# A minibinder for a MarR family regulator

The target is a MarR family winged helix-turn-helix transcriptional regulator from Actinacidiphila glaucinigra.

Target sequence: MTSDNTQTTAVLPLLEEDFGFAIGIVFRAYAKAVEAVVVDLPAGVRGYFILAAAVRREARSQRFLASRLGVDRTMMTYLLDDLEEAGLVERKPDPADRRSRQILSTPAGEKLYAALHAKVLEIDQQVISALPEESQAAFPEMVYAIARQVTVREAAAEQEAESAAKKKPTSAPRRRQPRPNV

Starting binder: SSYFDPEAFFRYYYNILVNFLRPLRRELIRQGKSDRDIRRFDRAFREFQRRFRELIREVRRHAGSRDAMIFKRQFDEFYNMIVDLNRAIDAIL

Modelled complex:
Amino acid sequence: MTSDNTQTTAVLPLLEEDFGFAIGIVFRAYAKAVEAVVVDLPAGVRGYFILAAAVRREARSQRFLASRLGVDRTMMTYLLDDLEEAGLVERKPDPADRRSRQILSTPAGEKLYAALHAKVLEIDQQVISALPEESQAAFPEMVYAIARQVTVREAAAEQEAESAAKKKPTSAPRRRQPRPNV
Amino acid sequence: SSYFDPEAFFRYYYNILVNFLRPLRRELIRQGKSDRDIRRFDRAFREFQRRFRELIREVRRHAGSRDAMIFKRQFDEFYNMIVDLNRAIDAIL
Repeated sequence: MTSDNTQTTAVLPLLEEDFGFAIGIVFRAYAKAVEAVVVDLPAGVRGYFILAAAVRREARSQRFLASRLGVDRTMMTYLLDDLEEAGLVERKPDPADRRSRQILSTPAGEKLYAALHAKVLEIDQQVISALPEESQAAFPEMVYAIARQVTVREAAAEQEAESAAKKKPTSAPRRRQPRPNV
Repeated sequence: SSYFDPEAFFRYYYNILVNFLRPLRRELIRQGKSDRDIRRFDRAFREFQRRFRELIREVRRHAGSRDAMIFKRQFDEFYNMIVDLNRAIDAIL
């Protein structure tokens, strides 16, 4: 009469073969490991990604970063203030758009990022090493390919939302000073 | 809309687990588990449901957020409540 149900009644194995939940499990484990690496960084994991963007010269504006991180403008200002006060980034006017501020890394920010990034790469390798050896080279490439497609689709959706918003009337025309020719 | 809906995401998996637990309770009774073991199962299931209601309140508090760190914390709680449920059931089996 005794049956061995321990193999068939474990709750976690029920969900580990669901693709969506499995992605969540991997994300949770990865995010926890990165948080531990950056625990002393101002602004934590968000600070790490801001610093990464600044080092790569991809931090075109505060609005761009806020959109990428999914945080509001007030929160982004606090995150940038913390990083700037720590001497890791600086905000400078964009010569092409005076209403926009570029987020640039400092030499201290670049040095700290390099050290943290090396540790994050070790986390990446720990995740990859769980796979059979023959799969380890291909897996990151597959992840990058999916991520690029997601990024393209999200950019297209953001563009459509902006176009829809511009169809609404504005109450005042934008003031512009044309370049004088005289 | 293409926006991610965390409430729908968590409810989908919660319902899968609830639908698994009902037949499991009947099987534990059929296996001759004691009344104490069945009460322990029922307590673990009620605690799982209570934590889920709290999770959904948190999800709704942040409705519309695209902040990945908020979702990370929500998913971590959901995962941990499943782990705790699993341990409680394993202790009965």

All structures and changes in binding described here come from computation, not from experiment.

## The surface around the target's F21 and R28

The first mutant combines F75Y, I82L and L85R in binder helix 3. F75 lies against the target's F21, G24, I25 and R28, I82 meets target L12 and F21, and L85 grazes target V11. The substitutions are predicted to compromise affinity severely, so the starting design remains the template. No reliable binding mode emerges. Burying a hydroxyl or a charge on this largely nonpolar surface may be costly.

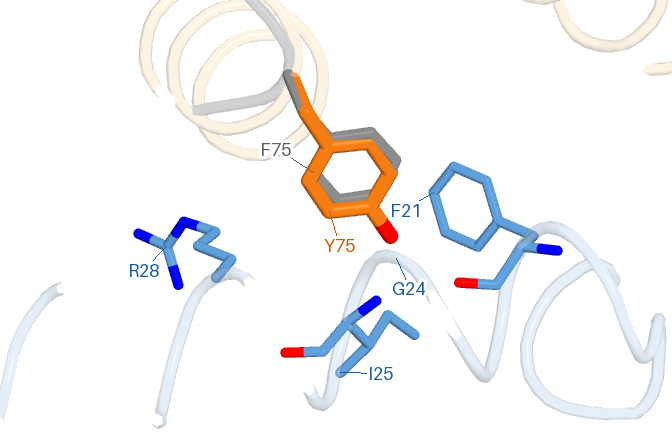
F75Y is overlaid on the template pose beside target F21, G24, I25 and R28, with the old side chain gray, the new one orange and target residues blue. Each close-up shows one of several predicted models, with close polar atoms joined by dashes; the discussion ignores those that don't recur across predictions.

Next come Y12K, F75D and I89Y. F75 occupies the same patch, while Y12 and I89 only brush the target's D18 and V11, respectively. The computed verdict is greatly reduced binding. The binder cannot be placed with confidence, and I suspect the aspartate, which puts a small charged group where a ring made broad contact.

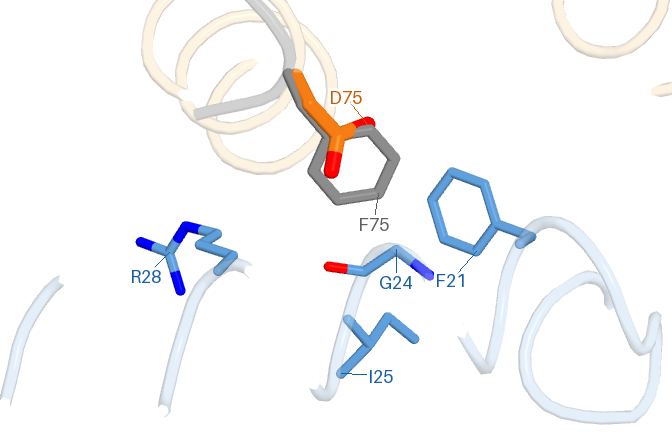
F75D is superimposed on the template pose, with target F21, G24, I25 and R28.

D76Y, Y79I and L93F replace an aspartate salt-bridged to the target's R28, a tyrosine spanning its L12, F21, I25 and R28, and a leucine against its T9. With these in place, the binder is predicted to fall far short of the template. Its position becomes uncertain, plausibly because target R28 loses two partners at once.

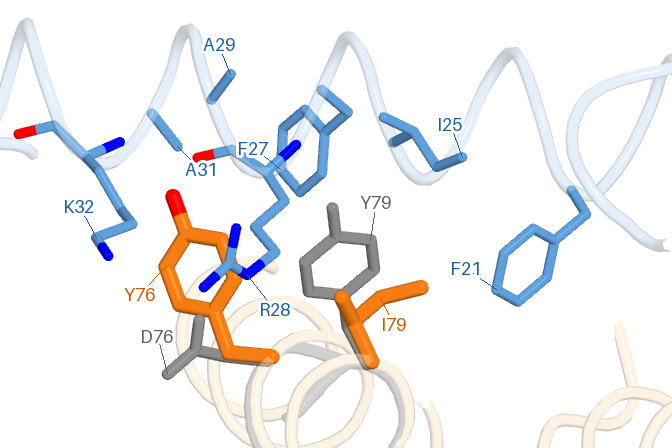
Y79I and D76Y are laid onto the template pose near target F21, I25, R28 and K32.

The next mutant carries D67M, F75W and N86M. Besides the F75 patch, this involves D67, which pairs with target R46 and meets G70 and V71, and N86, which hydrogen-bonds to the backbone of target V11. These substitutions sharply lower predicted affinity and leave no dependable complex. Tryptophan may be too bulky, though the loss of polar side chains could matter as much.

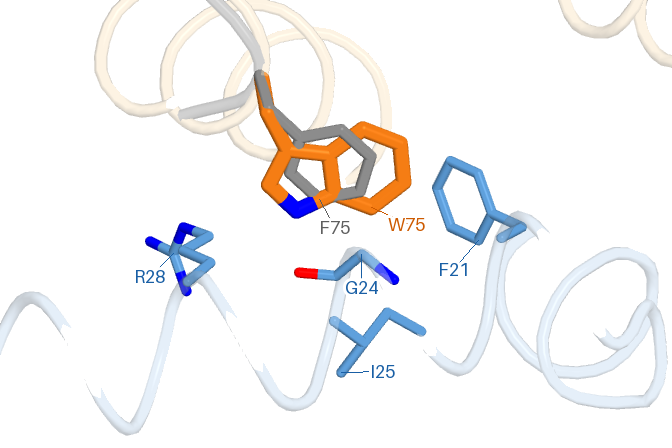
F75W is shown on the template pose against target F21, G24, I25 and R28.

Q31N and D76W alter a residue with no lasting target contact and the aspartate paired with target R28. The modelled verdict is much weaker binding, without a settled orientation. Since binder Q31 lies outside the interface, exchanging the salt bridge for a large indole is the likelier cause.

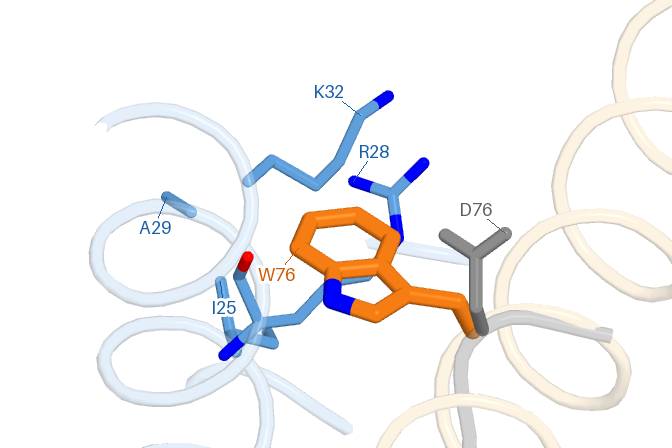
D76W is overlaid on the template pose near target I25, R28, A29 and K32.

E27D and Y79H change another noncontacting residue and the tyrosine that reaches from target L12 to R28. With both in place, the binder is expected to underperform the template. H79 keeps the target's F21 and R28 but loses L12 and I25. The binder shifts, picking up target P13 and E154 while giving up contacts to L14 and T9. The smaller, more polar ring probably covers this hydrophobic surface less well.

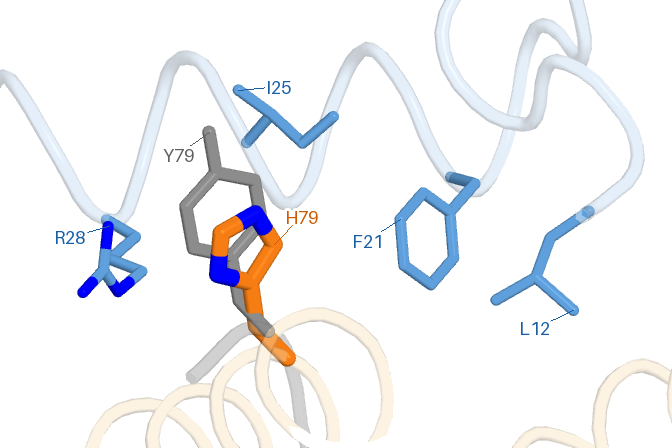
Y79H is shown with target L12, F21, I25 and R28.

F75P, N80M and I82L replace two residues lying against target F21, along with N80, which hydrogen-bonds to target R28. The combination badly compromises predicted affinity. There is no trustworthy complex to inspect, but proline likely distorts helix 3 as well as removing the ring, and methionine is a poor hydrogen-bond partner.

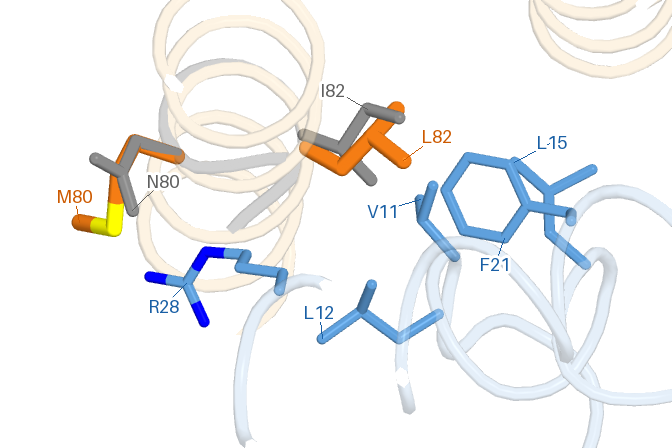
I82L and N80M are laid onto the template pose with target V11, L12, L15, F21 and R28.

## Along the target's N-terminal loop

In the A8R and I89L mutant, the original alanine has no regular target partner and the isoleucine just reaches target V11. The predicted verdict is improved binding, and this becomes the template. L89 rests against the target's V11 and L12. The binder shifts so that its L17 gains target P13 and its F20 trades target L14 for L12 and P13, while its L93 leaves target T9. Leucine's shape may suit this hydrophobic loop better, though an indirect effect of A8R cannot be excluded.

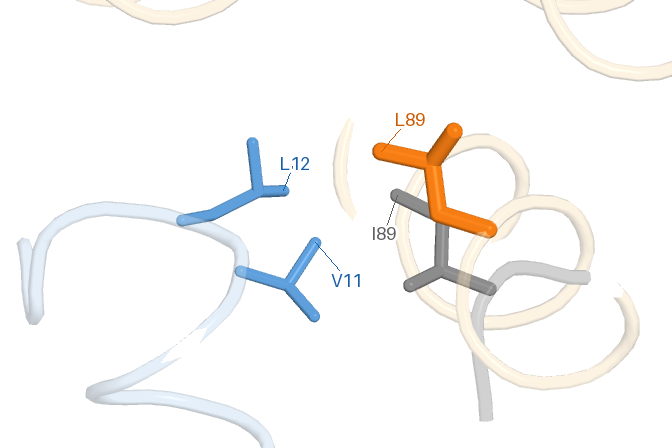
I89L is shown beside target V11 and L12.

On this template, Y79H and N86A replace the tyrosine against target F21, I25 and R28 and an asparagine now against target L12. With this pair, the binder is computed to bind far more weakly, and no clear arrangement is found. Histidine may again cover too little, with alanine giving up loop contact as well.

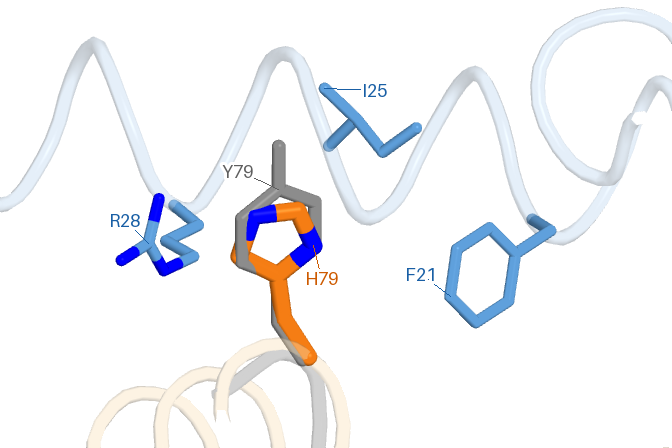
Y79H is superimposed on the template pose beside target F21, I25 and R28.

I82V and N86D alter residues touching the target's F21 and L12, respectively. The pair leaves predicted affinity about the same and is not kept. V82 loses target F21 and only skims L12. D86 hydrogen-bonds to the target backbone at A10, V11 and L12, and binder D90 gains target A10. Gains and losses may cancel.

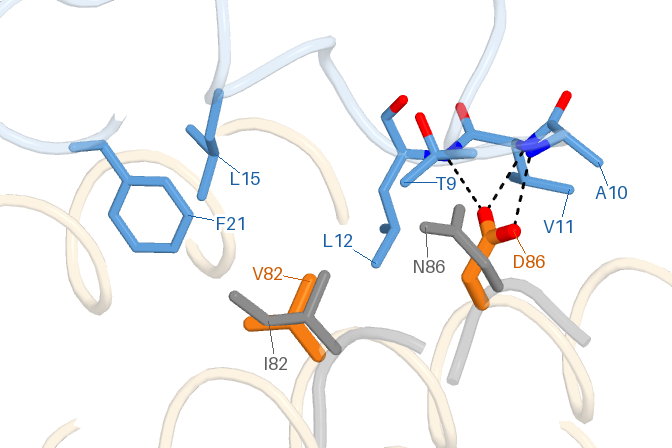
N86D and I82V are shown with target T9 to L12, L15 and F21.

A68P, N86D and D90N follow. N86 lies against target L12, whereas A68 merely brushes target F27 and L69, and D90 target Q7. The computed verdict is essentially unchanged binding, and the template stands. P68 and N90 remain marginal, while D86 bonds to the backbone of target V11 and L12. Those bonds may only repay the cost of desolvating a carboxylate.

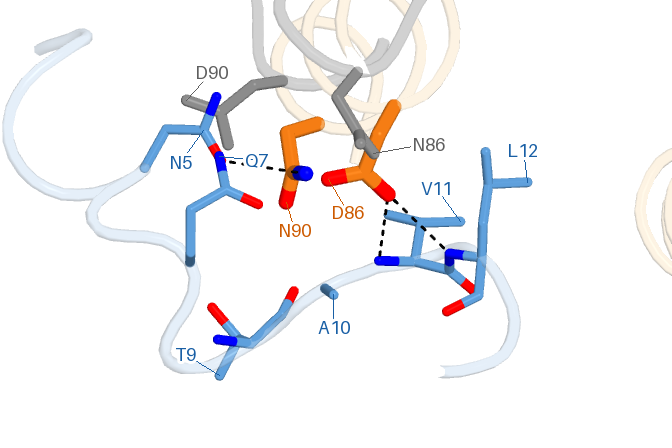
N86D and D90N are shown near target Q7 and T9 to L12.

Y13L and D76W remove a tyrosine that contacts target D18 and F21, hydrogen-bonding to the former and to the latter's backbone, and the aspartate paired with target R28. With both in place, the binder is predicted to trail the template by a wide margin. Its placement is unresolved. D76W has accompanied a large loss before, so the share due to Y13L is unknown.

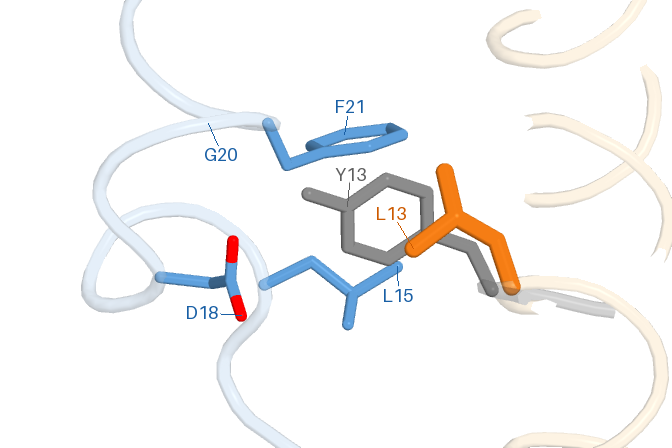
Y13L is overlaid on the template pose with target L15, D18, G20 and F21.

F20L, L21K and D76N change the ring covering target V11, L12 and P13, a leucine grazing target L12, and that same aspartate. These substitutions cut modelled affinity steeply. Neither L20 nor K21 holds a target contact, N76 offers target R28 only a hydrogen bond, and binder F71 loses target F27. Both hydrophobic coverage and charge pairing probably suffer.

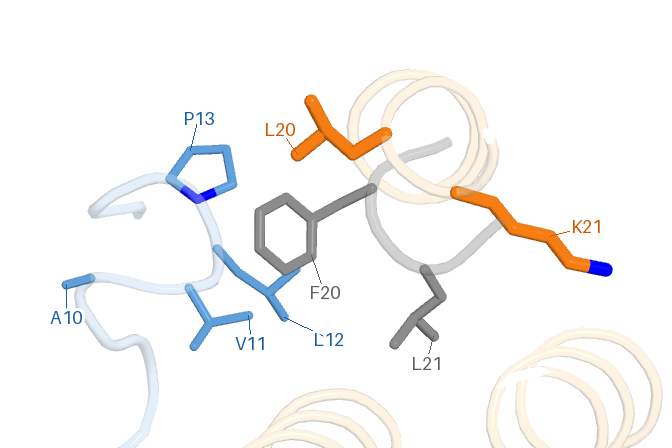
F20L and L21K are shown beside target A10, V11, L12 and P13.

## The helical face near target E35, and the periphery

The next mutant has K72Y, I82V and D90N. K72 runs along target F27, A31 and K32 and salt-bridges to E35, I82 meets target F21, and D90 skims target Q7. The predicted verdict is stronger binding, and all three enter the template. Y72 covers target F27, R28, A31 and K32 and hydrogen-bonds to E35. New salt bridges join binder R73 to target E35 and binder D76 to target K32. V82 and N90 make only glancing contacts and appeared earlier in neutral mutants, which suggests a role for the tyrosine without isolating it.

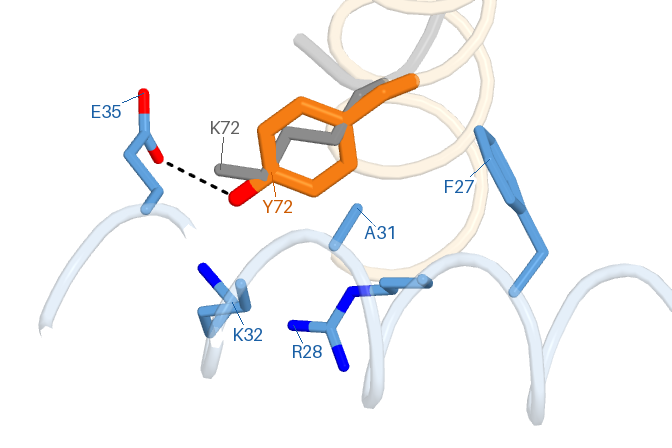
K72Y is shown against target F27, R28, A31, K32 and E35.

H62S, Y72W and L93Y replace a noncontacting histidine, that new tyrosine, and a leucine now against target V11. With these in place, the binder is expected to underperform the template. W72 retains target F27, A31 and K32 but loses R28 and the bond to E35. The bridge from binder D76 to target K32 also goes, and Y93 hardly reaches target V11. The indole probably cannot reproduce tyrosine's combination of packing and hydrogen bonding.

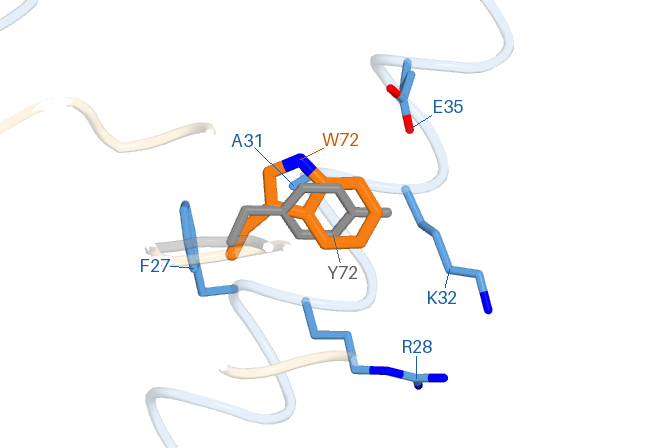
Y72W is shown with target F27, R28, A31, K32 and E35.

E58G and R61V lie in binder helix 2, where neither original residue consistently meets the target. The substitutions spare predicted affinity but are not carried forward. The new residues also stay out of the interface, which probably explains the indifference.

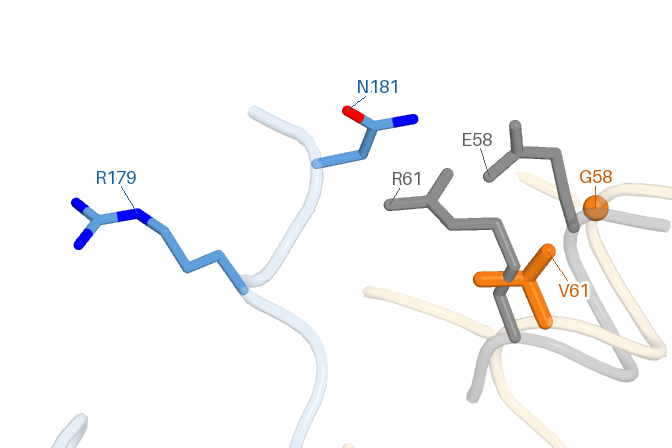
R61V and E58G are shown with target R179 and N181.

S2N, N86D and N90D alter a noncontacting serine, an asparagine now bonded to the backbone of target V11 and L12, and another brushing target A10 and V11. The computed verdict is about equal binding, so the template stays. D86 adds a bond to the backbone of target A10, and D90 settles against that residue. Again, either asparagine or aspartate seems adequate at binder position 86.

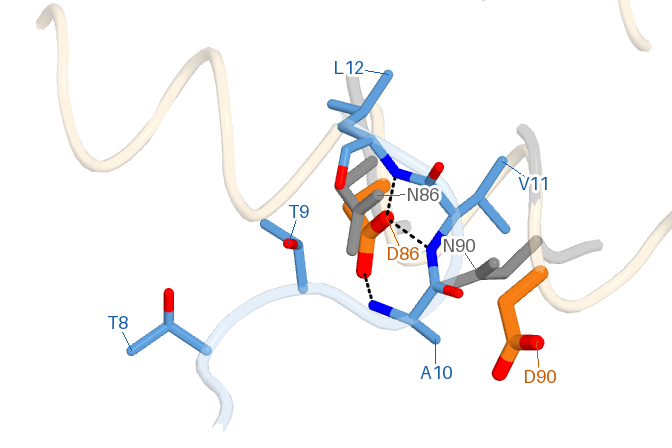
N86D and N90D are shown along target T8 to L12.

## The whole interface

The best design carries A8R, K72Y, I82V, I89L and D90N. It is predicted to bind far better than the start, through a confidently modelled interface.

Final binder: SSYFDPERFFRYYYNILVNFLRPLRRELIRQGKSDRDIRRFDRAFREFQRRFRELIREVRRHAGSRDAMIFYRQFDEFYNMVVDLNRALNAIL

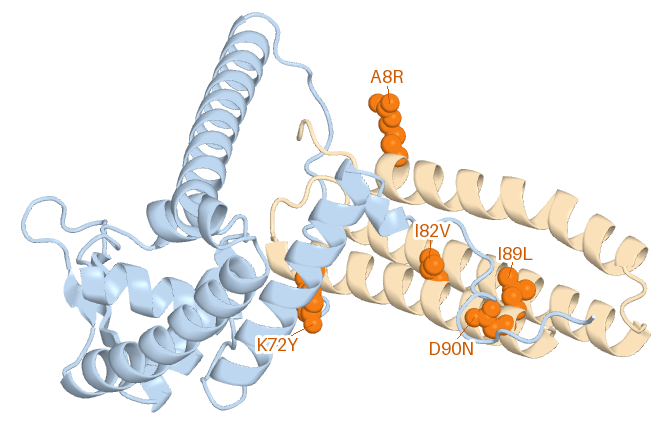
The final complex has the target in pale blue and the binder in pale orange, with side chains that differ from the start as orange spheres.

The predictions favor an aromatic core, with binder F75 and Y79 over the target's F21, I25 and R28, flanked by binder Y13 and F78. Beside it they favor an acid at binder position 76 for target R28 and K32, and tyrosine at 72, which both packs and hydrogen-bonds. Binder D67, R73 and N80 supply polar partners for target R46, E35 and R28, respectively. Along the target's V11 to P13, the models prefer hydrophobic cover from binder L17, F20 and L89, with asparagine or aspartate at 86 to engage the backbone.

The predictions argue against polar, bulkier or helix-breaking residues at binder position 75, smaller ones at 79, loss of the charge at 76, and tryptophan at 72. Each was tried only alongside other substitutions, so these cautions remain inferences.